# Editing a minibinder against the heme exporter protein CcmA

The target is CcmA, the ATP-binding protein of a heme ABC exporter from Alphaproteobacteria: MNTAPALIVEGLACARGGRLLFEGLDLRVEAGGAVQIEGRNGAGKSSLLRMLAGLLRPVAGRIDNPFRIGWAGHELALKPNMRLRDELTHWARLDGQSAAAVDAALAAFDLLPLAELPVGVLSSGQKHRAVLARAHASGAELWLLDEPGVGLDAASLDRLATAMRAHRANGGLVIAATHGDIGLDAPQKLMLA

The starting binder is a helical miniprotein of 63 residues: MTLEEKANIARNLGSVIAEEFGSEEAFKGVHKIMSDAKSGKITFDQAQDKNIELFEKLERERQ

The two are predicted to dock like this:
Amino acid sequence: MNTAPALIVEGLACARGGRLLFEGLDLRVEAGGAVQIEGRNGAGKSSLLRMLAGLLRPVAGRIDNPFRIGWAGHELALKPNMRLRDELTHWARLDGQSAAAVDAALAAFDLLPLAELPVGVLSSGQKHRAVLARAHASGAELWLLDEPGVGLDAASLDRLATAMRAHRANGGLVIAATHGDIGLDAPQKLMLA
Amino acid sequence: MTLEEKANIARNLGSVIAEEFGSEEAFKGVHKIMSDAKSGKITFDQAQDKNIELFEKLERERQ
């Protein structure tokens, strides 16, 4: 009998600069699930996301992640001289995704009208939405989102909420580090002290 | 940890590094490290260490 895949975290501990940020963290997330990581700046939210991505080793505990990751960090790492559509299409192809997936992602974040513009002329808010669209277009099951609502107006927050809801309805998972309400429905809330 | 679990980690590292830096150079670096792990030249634990080092190098170059 097959067991449905889940992200499993057991006894996880994180230290930075010799200071323990958290320990004993347990988490289980099944398809369609969501986690909202809360806590003050410096409590380890970004470090936890990096650990989940495999970029930072925990000092104790383990992580078992069977899902592909789509990552939206703080940095707006998009090539400024490339047209927005071309930048996203290049990366989507490396993930085995079609031009249609790129257009759907651009539409989800209200970026289709800007698709032919060089990334360098986009506002910081538009670039932030473009990073979210790139994660959307990756086709990944697990979205790891670092402060995805920062710098988004109300309409853009509604679009993010709608995209997360649609993703989860298809069995996708969302883990987001955030101070505020980003419209993530009924998440497991994980408070880092 | 199974080989399948370690392979999933390798694929995810490539995606995260590429998405964080937005460069094919980053992706190719991860691909080389993971090819070495798959062939047995290094362990998957060593591959993770090397990917973290690559990430930190790229972060320094970006500053």
């Amino acid at each position: 009998m097959n067991t449905a895949p889940a992200l499993i975290v057991e006894g996880l501990a994180c230290a930075r600069g010799g200071r323990l940020l958290f320990e004993g963290l347990d988490l289980r997330v099944e398809a369609g699930g969501a986690v909202q990581i809360e806590g003050r700046n410096g409590a380890g939210k970004s470090s936890l996301l990096r650990m989940l991505a495999g970029l930072l080793r925990p000092v104790a505990g383990r992580i078992d992640n069977p899902f592909r990751i789509g990552w939206a960090g703080h940095e707006l790492a998009l090539k400024p001289n490339m047209r927005l559509r071309d930048e996203l299409t290049h990366w989507a192809r490396l993930d085995g995704q079609s031009a249609a997936a790129v257009d759907a992602a651009l539409a989800a974040f209200d970026l289709l009208p800007l698709a032919e513009l060089p990334v360098g002329v986009l506002s910081s808010g538009q670039k932030h939405r473009a990073v979210l669209a790139r994660a959307h277009a990756s086709g990944a099951e697990l979205w790891l989102l670092d402060e995805p609502g920062v710098g988004l107006d109300a309409a853009s927050l509604d679009r993010l909420a709608t995209a997360m809801r649609a993703h989860r309805a298809n069995g996708g998972l969302v883990i987001a580090a955030t101070h505020g309400d980003i419209g993530l429905d009924a998440p497991q809330k994980l408070m880092l002290a | 940890m199974t080989l399948e679990e370690k392979a999933n980690i390798a694929r995810n590292l490539g995606s995260v590094i590429a998405e964080e830096f937005g460069s094919e150079e980053a992706f190719k670096g991860v691909h080389k490290i993971m090819s070495d792990a798959k062939s047995g030249k290094i362990t998957f634990d060593q591959a993770q260490d090397k990917n973290i080092e690559l990430f930190e190098k790229l972060e320094r170059e970006r500053q």

The binder's first helix lies across a nonpolar target surface formed by Ala53, Leu55, Ile69, Trp71 and Trp91, and hydrogen-bonds to exposed backbone there. Its third helix also meets target Leu55 and reaches the target's charged Arg50, Arg57 and Glu75. Target Arg68, Asp95 and Arg134 add further charges beside the first helix.

All structures and binding changes described here are computational predictions, not experimental observations. Each variant is made from, and compared with, the best design so far.

1. Arg11Trp, Gly22Glu and Ser23Leu together are predicted to bind worse, and are dropped. In the binder's loop, Glu22 gains a salt bridge to target Arg134 and a hydrogen bond to target Trp91, but sits near the target's negative Glu87. Binder Trp11 and Leu23 find little or nothing to hold, and Glu19 loses its packing against target Trp71. These costs may outweigh the new bonds.

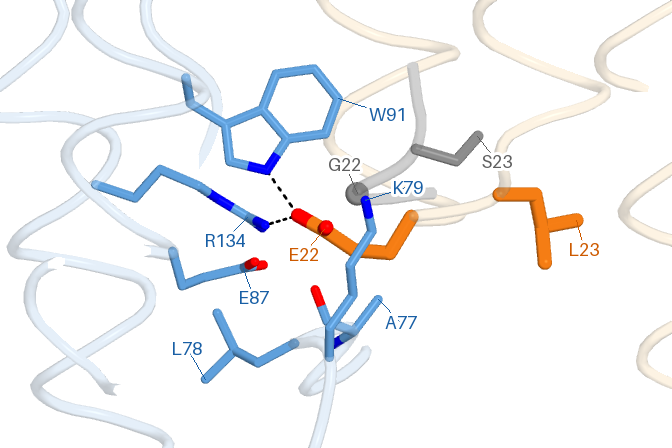
Gly22Glu and Ser23Leu are shown with target Glu87, Trp91 and Arg134, with old side chains gray, new ones orange and target residues blue. Only one of the repeated predictions is pictured each time, with dashes for its possible hydrogen bonds; the text goes by what most predictions agree on, which may be fewer bonds.

2. Asn8Leu raises predicted affinity sharply and is carried forward. The asparagine in helix 1 only grazes target Pro66, whereas leucine rests against target Pro66, Phe67 and Arg68. A nonpolar side chain of similar size probably buries this loop surface more favorably. Helix 2 also engages, with binder Glu24 pairing with target Lys79 and binder Phe27 meeting target Leu94.

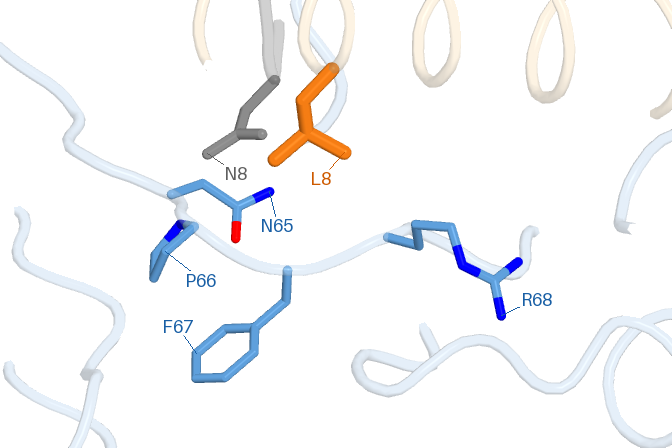
Asn8Leu is shown with target Asn65, Pro66, Phe67 and Arg68.

3. The variant with Arg11Ala, Ile17Glu and Glu59Arg scores far below the best design so far and is discarded. It cannot be placed reliably on the target, so only the old contacts offer clues. Binder Ile17 covers target Leu55, a poor partner for a charge, and reversing binder Glu59 could turn its salt bridge with target Arg50 into repulsion.

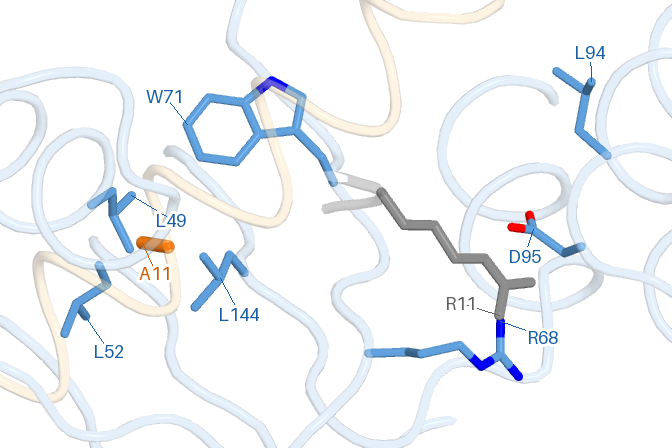
Arg11Ala is overlaid on the earlier design's pose, with target Arg68, Leu94 and Asp95.

4. With Arg11Asn and Glu20Met, predicted affinity falls steeply, so neither is kept. Binder Met20 lies against target Leu55 and Trp71 but gives up glutamate's hydrogen bond to that tryptophan. Binder Asn11 no longer reaches target Arg68. Nearby, binder Leu8 leaves target Pro66 and Phe67, and binder Asn12 loses its bond to the Phe67 backbone. New salt bridges from helix 3 apparently cannot compensate.

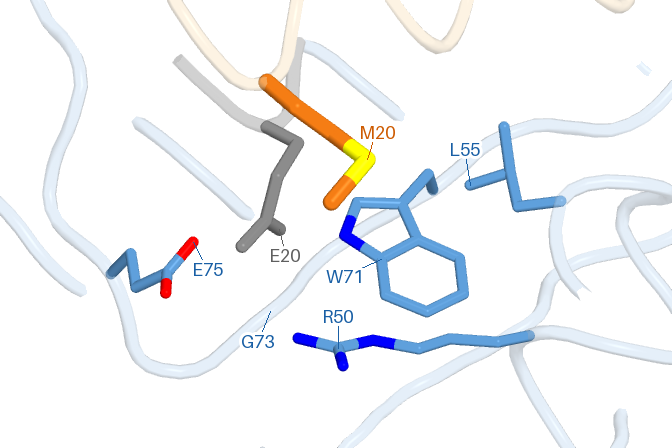
Glu20Met is shown with target Leu55, Trp71 and Glu75.

5. Leu13Phe, Gly22Gln and Glu24Gln are predicted to be strongly deleterious as a set, and are left behind. The modelled placement is too uncertain to reveal new contacts. Phenylalanine may crowd the spot where binder Leu13 meets target Leu55, and neutral Gln24 cannot keep the binder's salt bridge to target Lys79, but both explanations are tentative.

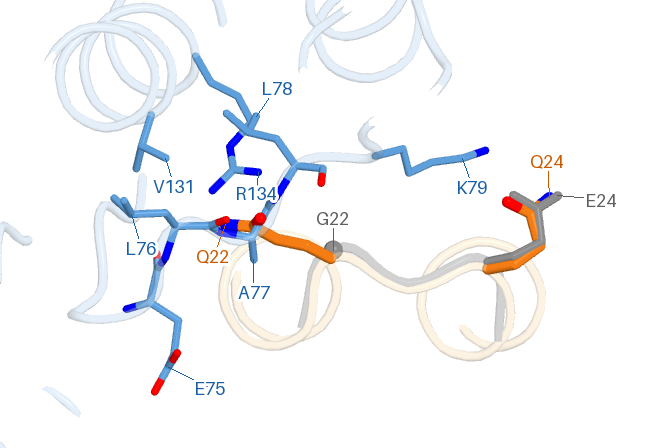
Gly22Gln and Glu24Gln are overlaid on the earlier design's pose, with target Ala77, Lys79 and Arg134.

6. Combining Glu19Ile, His31Met and Phe55Tyr gives a variant predicted to bind better, which becomes the best design so far. Binder Glu19 bonds to the backbone of target Trp71, but puts a negative charge near target Asp95. Isoleucine sacrifices the hydrogen bonding and keeps contact with target Trp91, so relief of repulsion is a plausible benefit. Binder Tyr55 stays on target Leu55, and binder Met31 makes no lasting contact.

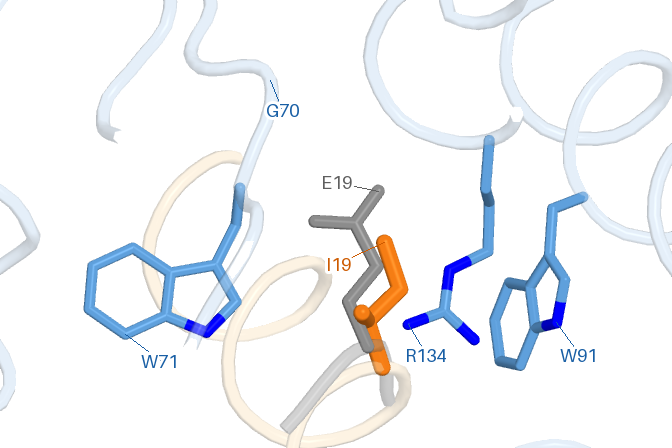
Glu19Ile is shown with target Trp71, Trp91 and Arg134.

7. Asn12Ile, Phe27Ala and Arg62Lys cause a large fall in predicted affinity and are rejected. Isoleucine cannot reproduce the hydrogen bonds from binder Asn12 to the target backbone at Phe67 and Ile69. Alanine in helix 2 removes the ring that covers target His90, Trp91 and Leu94. Binder Lys62 preserves the salt bridge to target Glu75, making the other two edits the likelier causes.

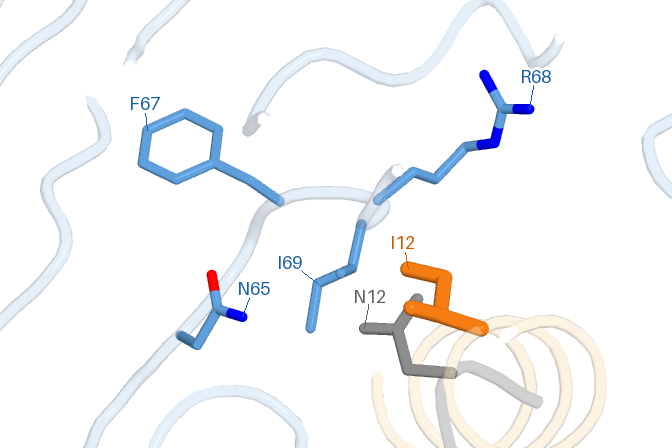
Asn12Ile is shown with target Phe67, Arg68 and Ile69.

8. A variant carrying Asn12Asp, Leu13Ile and Gly22Ala scores below the best design so far, which stands. Binder Asp12 gains a salt bridge to target Arg68, but loses the bond to target Phe67 and approaches the target's negative Asp95. Binder Ile13 misses target Leu55, and binder Leu8 slips off target Pro66 and Phe67. An added charge pair seems a poor exchange for this fit.

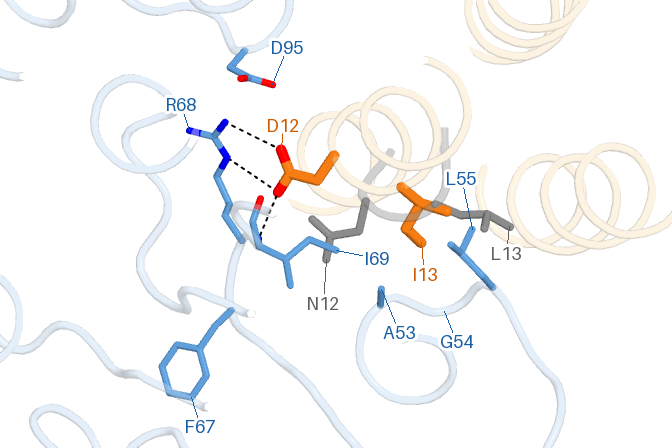
Asn12Asp and Leu13Ile are shown with target Gly54, Leu55, Arg68, Ile69 and Asp95.

9. Ala18Ile alone is predicted to be deleterious and is not retained. Both side chains touch target Trp91 from helix 1, so the contacts do not explain the difference. The branched isoleucine may fit less comfortably, or favor the helix less than alanine does.

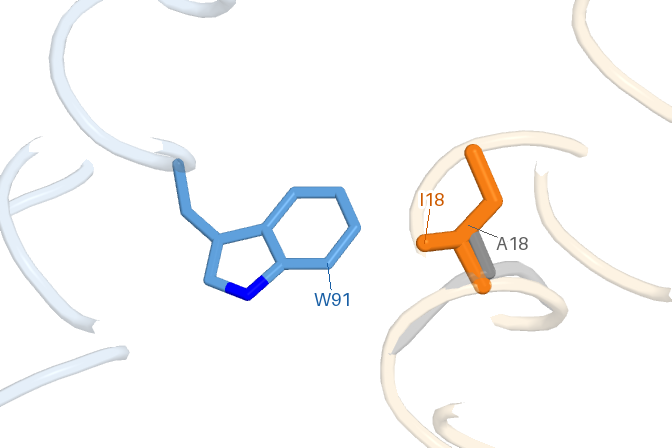
Ala18Ile is shown with target Trp91.

10. With Glu24Tyr and Tyr55Ile, predicted affinity rises, and both are adopted. Binder Glu24 has no persistent partner at this stage, whereas tyrosine reaches target Leu94. Binder Ile55 maintains the contact with target Leu55. Helix 1 gives up some contact with that leucine while gaining packing against target Ile69 and Trp71, plus a hydrogen bond from its Ser15 to target Asp95. Either the tyrosine's nonpolar contact or this readjustment could be responsible.

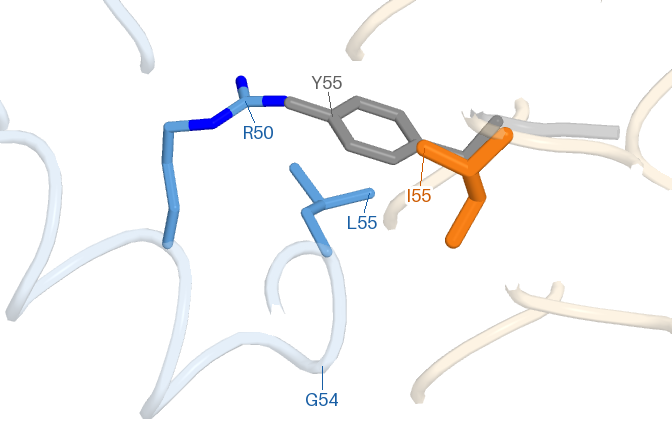
Tyr55Ile is shown with target Arg50, Gly54 and Leu55.

11. The variant with Leu13Gln, Ile19Lys and Ile55Phe scores above the best design so far and replaces it. Binder Gln13 hydrogen-bonds to the backbone of target Gly54 and touches target Leu55. Binder Lys19 still lies against target Trp91 and adds a salt bridge to target Asp95, the charge that the original glutamate would repel. Restored binder Phe55 spans target Arg50 and Leu55. Each edit adds a plausible interaction, but their shares cannot be separated.

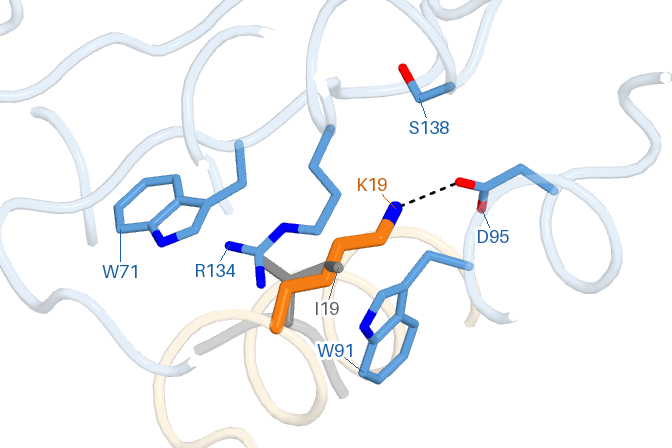
Ile19Lys is shown with target Trp91, Asp95 and Arg134.

12. Asn51Met is predicted to be neutral, and the asparagine stays. From this position in helix 3, either side chain only skims target Leu55, so methionine presumably finds little surface to bury.

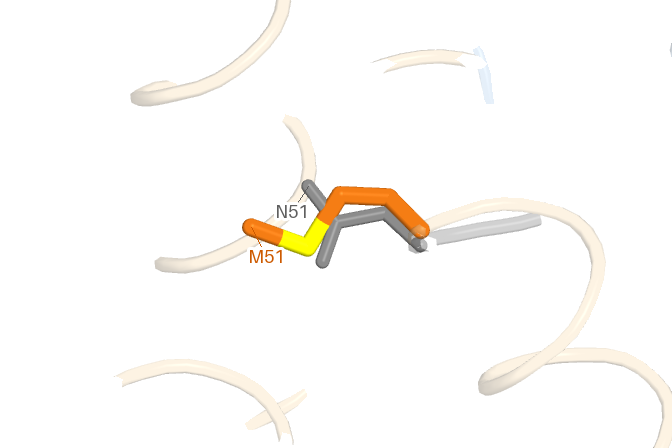
Asn51Met is shown with no target residue near enough to draw.

13. Asn51Leu leaves predicted affinity about level and is not taken up. Leucine also remains at the fringe of target Leu55, and a contact gained between binder Arg11 and target Arg68 makes no evident difference. Compared with the same substitution at binder position 8, this suggests that a nonpolar side chain helps when a suitable surface is within reach.

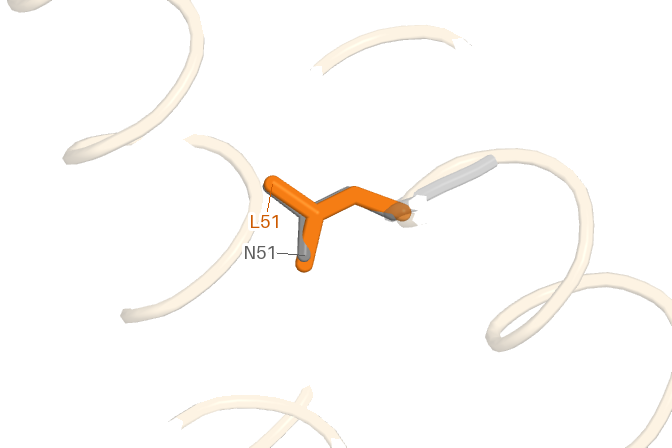
Asn51Leu is shown on the binder, with the target too distant to be drawn.

14. Gln13Leu, Asp49Tyr and Arg62Tyr together are predicted to bind much worse, and are set aside. Binder Leu13 loses the hydrogen bond to target Gly54 and the contact with target Leu55. Binder Tyr49 still hydrogen-bonds to target Arg57 but no longer balances its charge. Although binder Tyr62 reaches target Glu75 and Ala77, binder Phe27 leaves target His90 and Trp91. The added rings seem not to repay these losses.

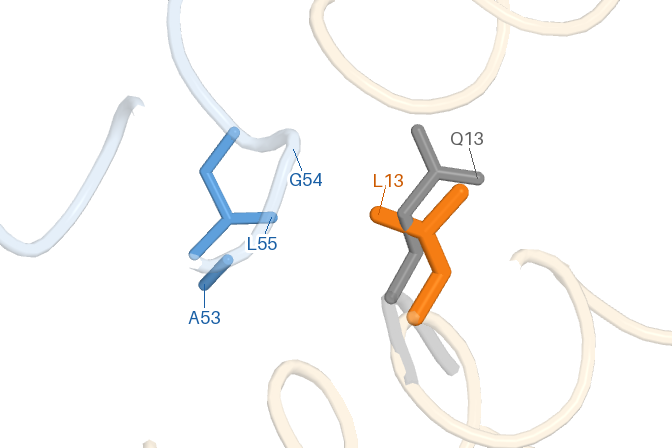
Gln13Leu is shown with target Ala53, Gly54 and Leu55.

15. Phe55Asp by itself lowers predicted affinity greatly, so phenylalanine remains. Its ring lies against target Arg50 and Leu55, while the short, charged aspartate holds neither, despite the arginine's opposite charge. The binder shifts, losing contacts that include the salt bridge from its Glu59 to target Arg50. Nonpolar bulk here probably helps seat the whole binder.

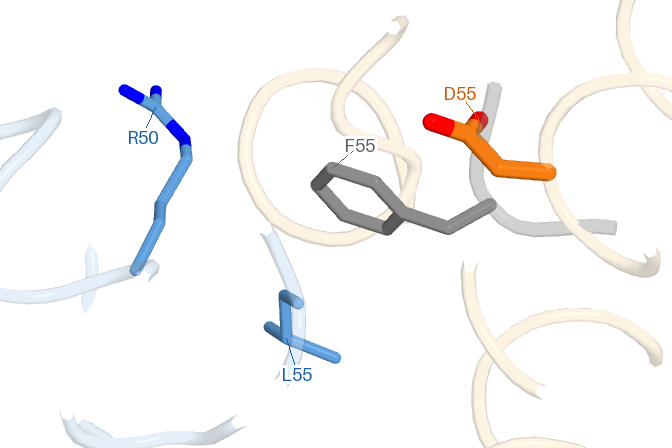
Phe55Asp is shown with target Arg50 and Leu55.

16. Leu8Val, Asn12Asp and Asp49Ala are jointly predicted to be deleterious and go no further. The binder's shorter Val8 loses target Pro66 and Phe67 and only brushes Arg68. Binder Asp12 again keeps the backbone bond to target Ile69 but not to Phe67, possibly because it lacks asparagine's amide donor. Binder Ala49 forfeits the salt bridge to target Arg57. Any of these could contribute.

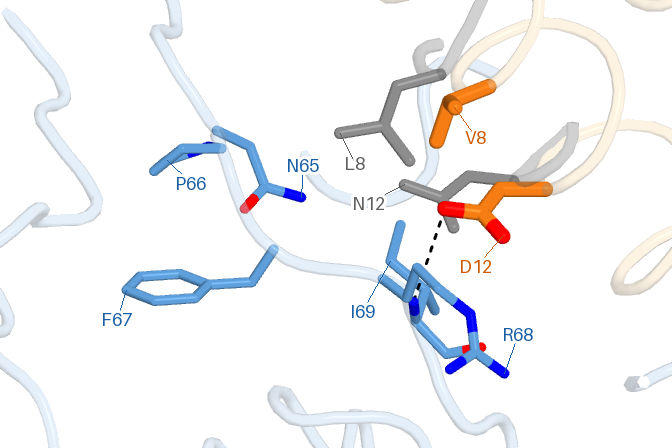
Asn12Asp and Leu8Val are shown with target Pro66, Phe67, Arg68 and Ile69.

17. With Val16Phe, Lys19Trp and Ile52Val, the variant scores below the best design so far and is dropped. Both new rings reach target Ile69, and binder Trp19 extends to target Trp71 and Ser138. However, lysine's salt bridge to target Asp95 disappears, and binder Val52 falls short of target Arg57. Touching more of the target need not mean fitting it better.

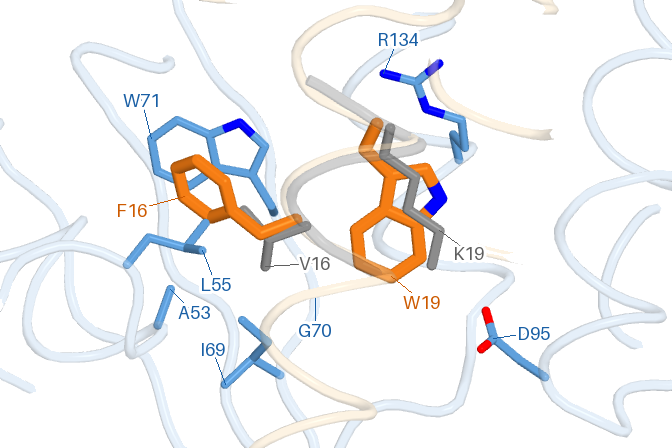
Lys19Trp and Val16Phe are shown with target Leu55, Ile69, Trp71, Asp95 and Arg134.

18. Asn51Glu, Ile52Arg and Phe55Arg give a variant predicted to bind far worse, and none is kept. Binder Arg52 replaces isoleucine's packing against target Leu55 and Arg57 with a positive charge beside that arginine. Binder Arg55 still touches target Leu55, while binder Glu51 has no stable partner. The binder moves and its Leu8 leaves the target loop, consistent with charges being unwelcome on this nonpolar, arginine-flanked patch.

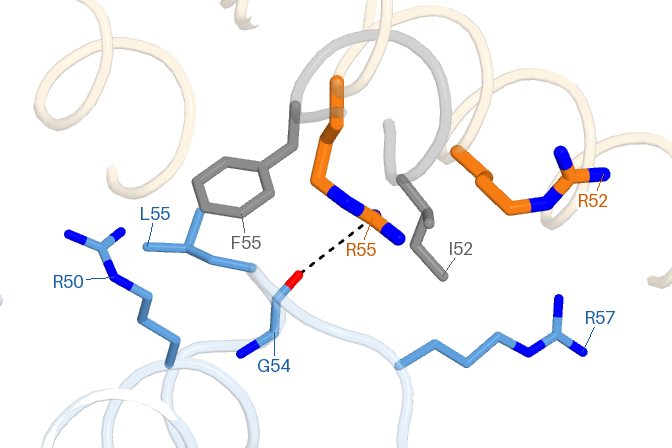
Phe55Arg and Ile52Arg are shown with target Arg50, Leu55 and Arg57.

The best design overall is variant 11, which is predicted to bind far better than the start. It carries Asn8Leu, Leu13Gln, Glu19Lys, Glu24Tyr and His31Met, and its interface is modelled with confidence.

Its sequence is: MTLEEKALIARNQGSVIAKEFGSYEAFKGVMKIMSDAKSGKITFDQAQDKNIELFEKLERERQ

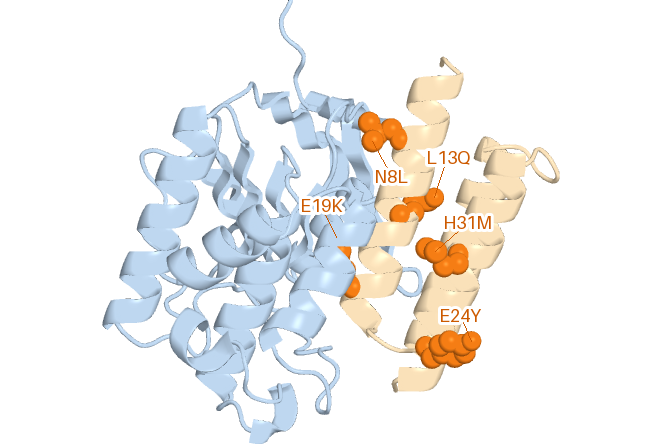
The final complex is shown with the target pale blue, the binder pale orange and the side chains that differ from the start as orange spheres.

Against this target, the predictions favor nonpolar anchors at binder positions 8 and 55, both supported by single edits. Leucine at 8 covers the target loop from Pro66 to Arg68. Position 55 covers target Leu55, with phenylalanine in the best design, although tyrosine and isoleucine also appear in improved variants. Binder Val16, Ile17 and Ile52 surround the same target leucine, while the binder's small Ala18 and aromatic Phe27 meet target Trp91.

The favored polar residues, inferred from combined edits, each have a specific partner. The binder's amides Asn12 and Gln13 bond to exposed target backbone, and its Glu20 bonds to target Trp71. Binder Lys19, Asp49 and Glu59 pair with target Asp95, Arg57 and Arg50, respectively. The value of binder Tyr24 and Met31 is unresolved, and nonpolar replacements at 51 make little predicted difference.

The predictions argue against placing charges on the binder face around target Leu55, shrinking binder Leu8 or Phe27, replacing Asn12, or trading matched hydrogen bonds and salt bridges for bulk alone.